Designing a minibinder for a bacterial DUF5675 protein

The target is a DUF5675 domain-containing protein from a Gammaproteobacteria bacterium: MPTLSLDRFAYHPTGTLGVLQASVAHFYTVEKPWEDNTPFKSCIPEGEYPMTWENSPKFGMCWHVNDVPDRTHILIHVGNTPRDVVGCIAVGRSLLGDSIGVAESRKAMSDLESITGGADWTLKVGFVKDVALTKA

The starting binder has 70 residues: MSEWDKLWSEFVKFLHRQFKVLDREISDPKERFAAKYNMTIQLGILMRRNKTAEEIKEALRKILDEYLSR

The predicted pose of the binder on its target:
């Protein structure tokens, strides 16, 4: 099963930011802050989760992130800021320049749909603690 | 509102200016992504380590310069 890697780089009281890597492309993400995995308030725990491409009543076809401990209805969907998600993951082509969030979310979702092709994928959620890539 | 939020906004604007340089100067998409990824991750790490604005911008410029010198 192919893997999408969500590399979170900031846990902040107003939101959680990351980079979603999809083999030949990358996207920026925004989520709720970490609030002890509390439904509707918290981003999901770090871990690896199976995903299915399925219909949702509110967002239509999108990625459903399954098997999250004590959570249901976790999606990767369109959105710009932490207020636009209730524990889900919003993706964008770029970071917002004047607030915590992402931009070009509809285009990013279209790109992601094209890359993933409706097959089952694994989402790996982690946090980048050091700079192995840059030797900083 | 918070000091972090103000600094984050300042650094994202700085980062976007560097990304425009990368888009202009580096033709290989994989190399452009690697530079942008490294700069984004380094920003997150340095802000967690309470580095000054000058230290953070210097670190990001060093990454940019390394990719431009290739």

The site spans several target strands and their neighboring loops. The binder's first helix lies against target H12, L17 and the stretch from L95 to I100. Its second helix crosses target D7, F9, V19 and Y28 and reaches the loop around V128.

All structures and outcomes here are computed, and none has been confirmed by experiment. Each candidate is built on and compared with the best design so far, called the template. Changes always refer to binder residues.

1. Q: What does F33V do in the second helix? A: Computed binding goes up, and this candidate becomes the template. Phenylalanine rests against target Q21 and H26, while the smaller valine touches only H26. A compact side chain may fit more easily here, though the contacts alone do not explain the gain.

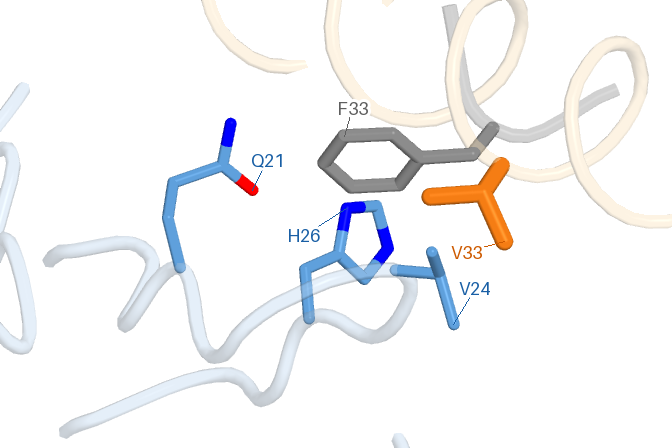
F33V, with the old side chain in gray, the new one in orange and target Q21, V24 and H26 in blue. These views use one predicted model apiece and draw its polar contacts as dashes; the text follows the consensus of the predictions, so the two can differ.

2. Q: How does V12I+Y37I+E66L fare? A: It scores far below the template. Binder position 12 still meets target L95 and G97, and L66, in the third helix, only grazes target K135. In the second helix, I37 stays against target V19 and Q21 but cannot make tyrosine's hydrogen bond to target D7. That loss is a plausible cause, although the combination does not isolate it.

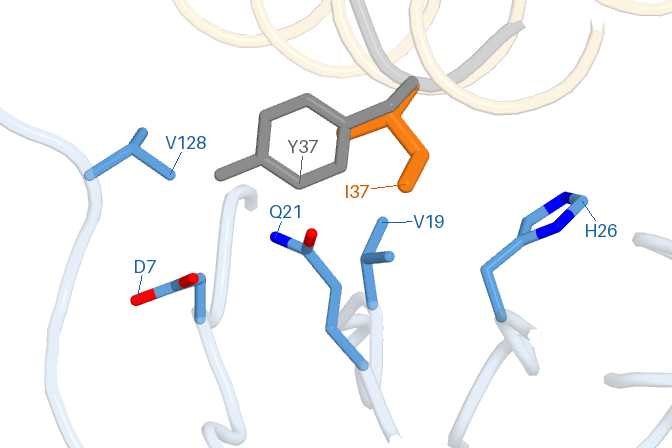
Y37I beside target D7, V19, Q21 and H26.

3. Q: What happens with I41Y? A: Computed binding goes down sharply. Isoleucine sits in the second helix against a hydrophobic patch formed by target F9, V128 and L133. With tyrosine, the binder cannot be placed reliably, perhaps because the patch has no room for a large ring with a polar tip.

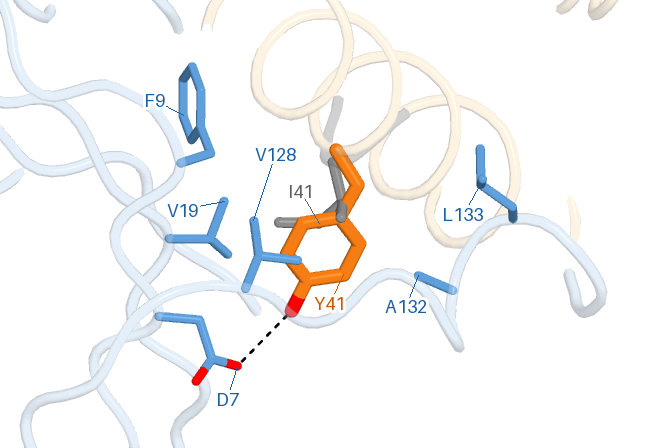
I41Y among target F9, V19, V128 and L133.

4. Q: And R48I, farther along that helix? A: It is far inferior by the score. Arginine lies against target F127 and K129 and hydrogen bonds to the backbone of target F9, V128 and K129. Isoleucine's short hydrocarbon side chain cannot form such bonds, but the predicted arrangement is too uncertain to show what it does instead.

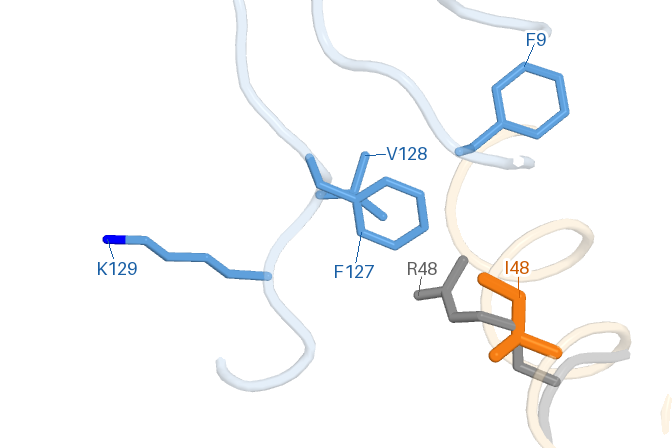
R48I with target F9, F127, V128 and K129.

5. Q: What does R48K do at the same position? A: It scores below the template. Lysine retains the positive charge, yet loses the backbone hydrogen bonds and only brushes target F127. Charge alone seems insufficient: arginine's broad guanidinium group can address several backbone oxygens in a geometry that lysine's amine cannot copy.

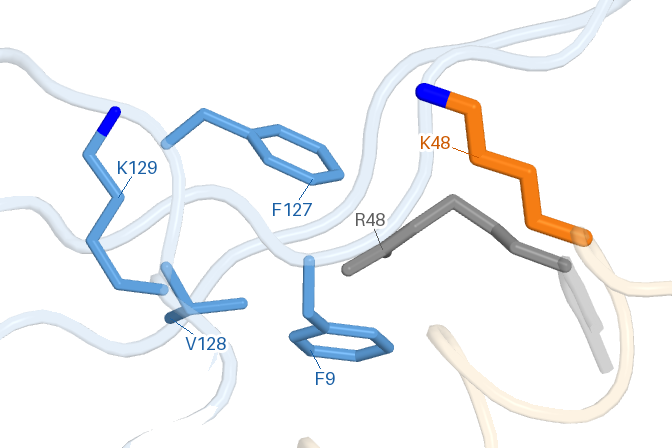
R48K near target F9, F127, V128 and K129.

6. Q: How does Y37K compare? A: Computed binding goes down. Lysine lies against target V19 and H26 and hydrogen bonds to target Q21, but tyrosine's bond to target D7 disappears. Binder I41 also loses touch with target F9. The new polar contact apparently does not repay these losses.

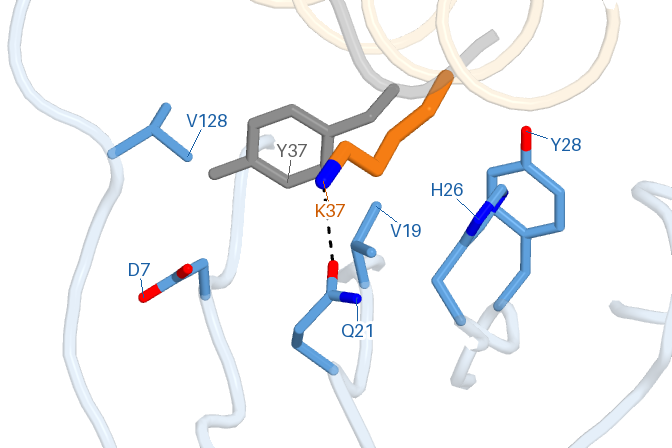
Y37K alongside target D7, V19, Q21 and H26.

7. Q: What about N38Q, one position along? A: It scores about level, so the template stays. Asparagine touches target L133, whereas the longer glutamine only skims target A132. This contact with the target's tail seems to contribute little.

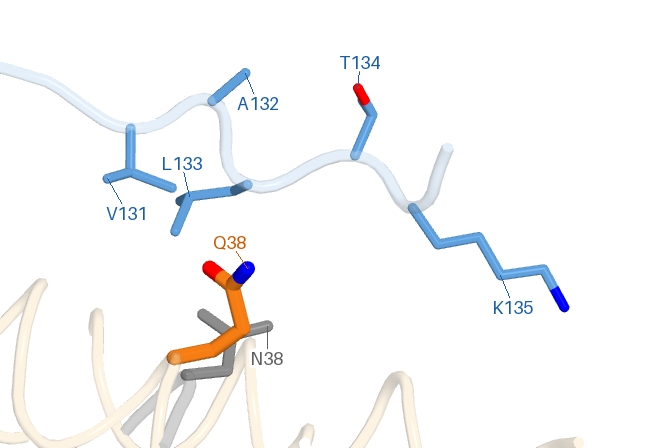
N38Q beside the target stretch from V131 to K135.

8. Q: What is the effect of R48W? A: Computed binding is essentially unchanged, and R48 is retained. Tryptophan gives up arginine's backbone bonds and settles against target H12, L17 and I100. The first helix shifts its contacts too, with binder W8 leaving target F9 and bonding to the backbone of target L96. A different docking arrangement may be making up for the lost bonds.

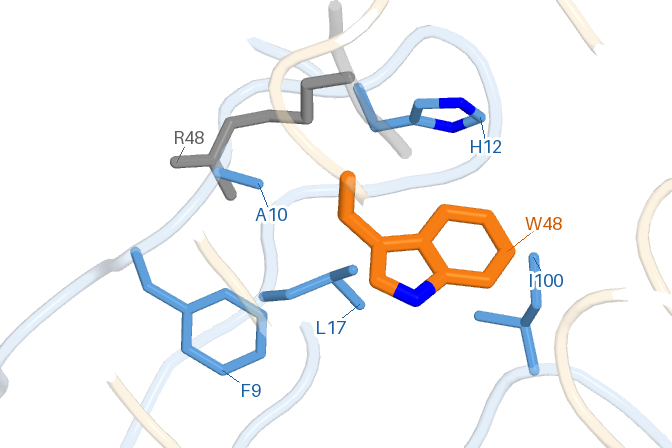
R48W with target H12, L17 and I100, with the old binder laid onto the new pose.

9. Q: Where does Y37M land? A: Far below the template by the score. Methionine covers target V19, Q21 and H26 but makes no hydrogen bond to target D7, and binder R48 loses its bonds to the backbone of target V128 and K129. Together with lysine's milder setback, this suggests that position 37 needs a polar contact as well as packing.

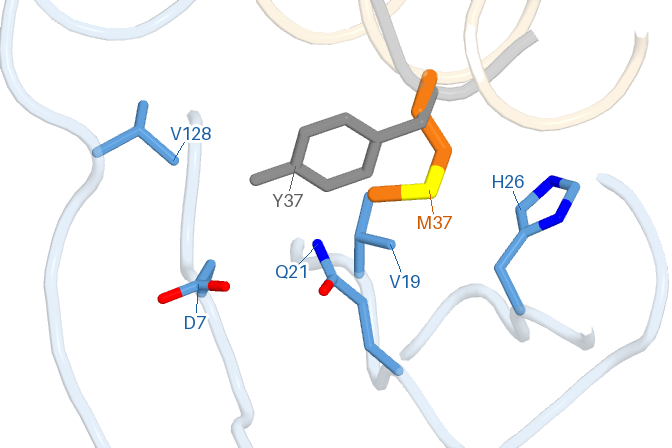
Y37M against target D7, V19, Q21 and H26.

10. Q: What comes of F19M+I45E+R48K? A: Computed binding goes down steeply. In the template, binder F19 grazes target Y28, I45 leans on target K129, and R48 bonds to the target backbone. The candidate has no dependable placement to compare. R48K is unfavorable alone, and the larger drop suggests that one or both of the other changes add to the cost.

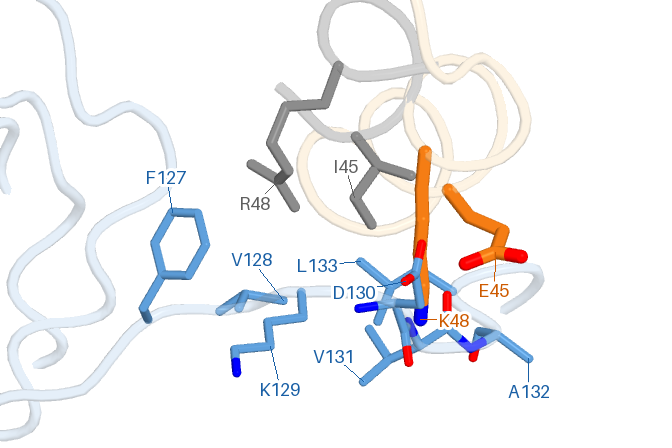
R48K and I45E near target F127 to L133, with the candidate laid onto the earlier design's pose.

11. Q: How does V33F+N38Q+I41A perform? A: It is much inferior by the score. The restored F33 touches target A25 and H26, Q38 finds no lasting partner, and A41 keeps target V128 while losing target F9 and L133. Binder R48 also sheds backbone bonds. Since N38Q alone is neutral, suspicion falls on undoing F33V and on leaving the hydrophobic patch underfilled.

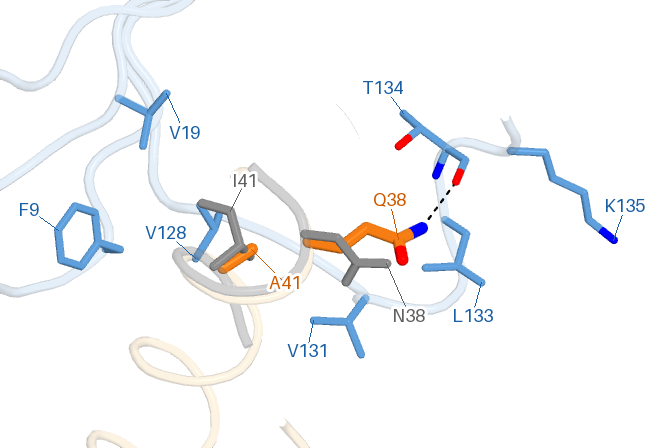
I41A and N38Q with target F9, V128 and L133.

12. Q: What does K13A+L15V+Y37W do? A: It scores far below the template. Binder K13 and L15 start with only faint contacts to target G97 and L95, respectively, while Y37 bonds to target D7. The new complex is too uncertain to read. Bulky tryptophan is a reasonable suspect given the other results at position 37, but its effect is not isolated.

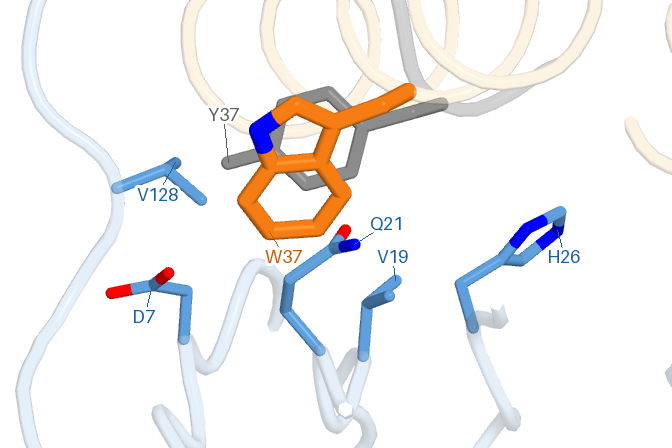
Y37W near target D7, V19, Q21 and H26.

13. Q: And Y67M, in the third helix? A: Computed binding goes down. Tyrosine just reaches target K135, and methionine has no consistent target contact. Binder R48 also loses its bond to the backbone of target K129. Such small differences leave the result largely unexplained.

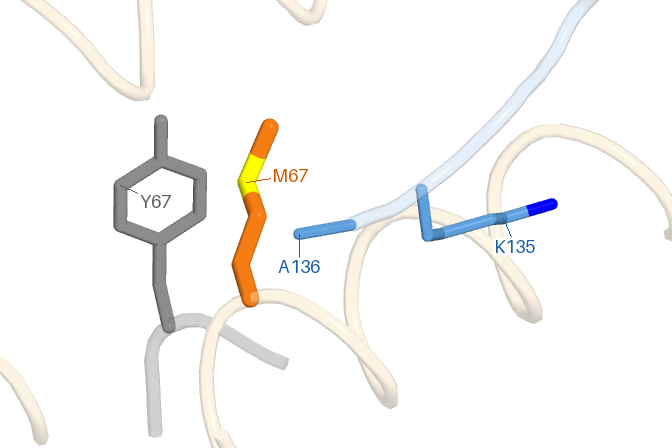
Y67M beside target K135 and A136.

14. Q: What follows from D5E in the first helix? A: It scores above the template and replaces it. Aspartate sits at the limit of contact with target H12, T14 and I100. Glutamate fits against H12 and I100 and hydrogen bonds to T14. The charge is the same, so the reach of the extra methylene probably accounts for the gain.

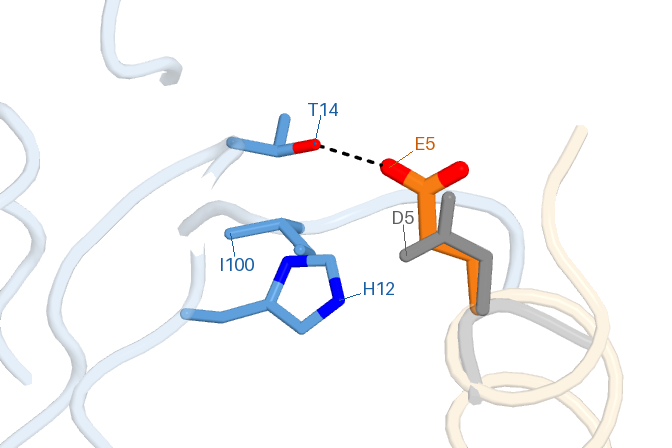
D5E with target H12, T14 and I100.

15. Q: How does W8F+I26L+G44A turn out? A: It is superior by the score, and all three changes enter the template. Binder F8 keeps tryptophan's contacts with target F9 and L17 but lets go of target L95. A44 sets a methyl group against target F9, which glycine hardly reaches, while loop position 26 stays off the interface. Binder R48 gains a salt bridge to target D130. Snugger packing and alanine's preference for helices may both help, but no single change can take the credit.

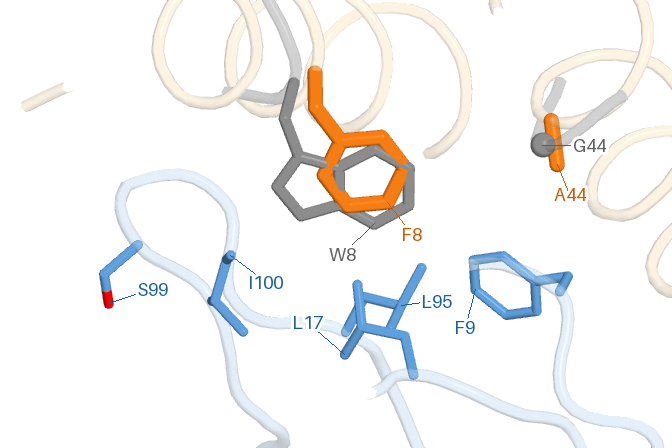
W8F and G44A around target F9, L17 and L95.

16. Q: What is the result of E5L? A: Computed binding goes down by a wide margin. Leucine still meets target H12 and I100 but cannot hydrogen bond to target T14. Binder S9 and K13 lose contact with target D98 and G97, and R48 loses its bond to the backbone of target F9. Glutamate's polar tip may help hold the binder in register.

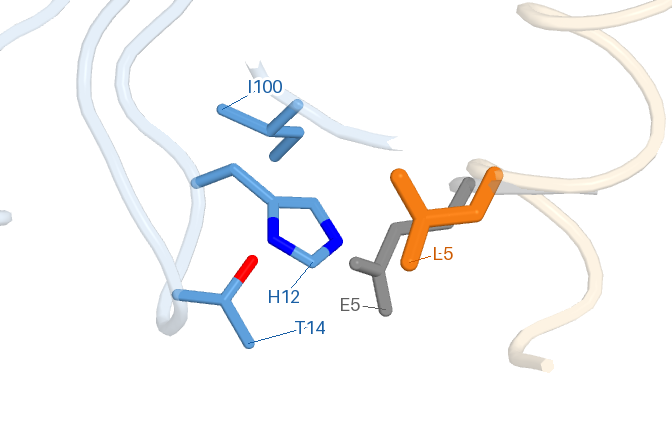
E5L next to target H12, T14 and I100.

17. Q: What does I45V do in the second helix? A: It scores about the same, and the template keeps I45. Valine trades contact with target L133 for target D130 and V131. Binder R48 exchanges its salt bridge to target D130 for a bond to the backbone of target K129. These trades appear to balance.

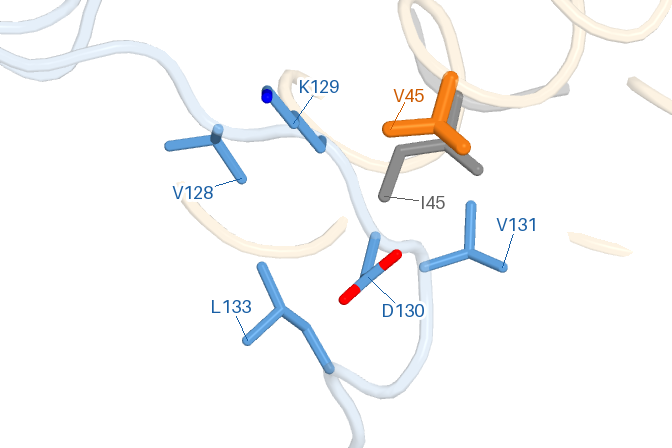
I45V among target K129, D130, V131 and L133.

The best design is candidate 15, which carries D5E+W8F+I26L+F33V+G44A, scores far above the start and has a confidently predicted interface: MSEWEKLFSEFVKFLHRQFKVLDRELSDPKERVAAKYNMTIQLAILMRRNKTAEEIKEALRKILDEYLSR

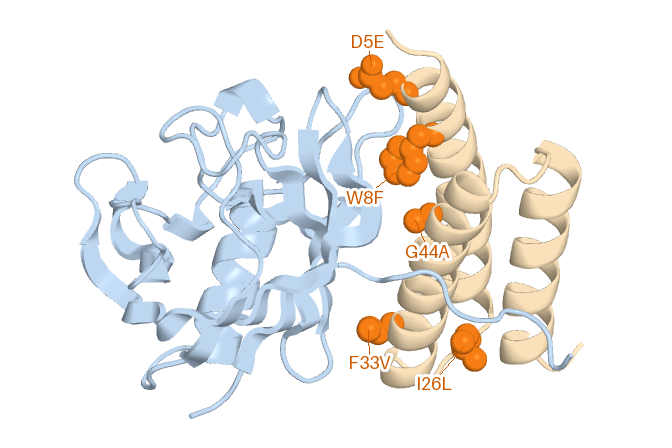
The final complex, with the target in pale blue, the binder in pale orange and side chains that differ from the start as orange spheres.

What does this target want from a binder? The predictions favor a close hydrophobic fit around target F9, supplied by binder F8, T40, I41 and A44. Position 41 suits a medium, branched side chain: tyrosine fares badly there, as does a combination containing alanine. At binder position 33, beside target H26, valine is preferred to phenylalanine.

Around that center, the predictions favor well-placed polar groups: binder Y37 bonding to target D7, E5 reaching target T14, and R48 engaging the target backbone and D130. They argue against swapping these for methionine or lysine at 37, leucine at 5, or isoleucine or lysine at 48. Tryptophan at 48 only draws level, with a rearranged interface. Binder positions 38 and 45 look more forgiving, at least toward conservative changes.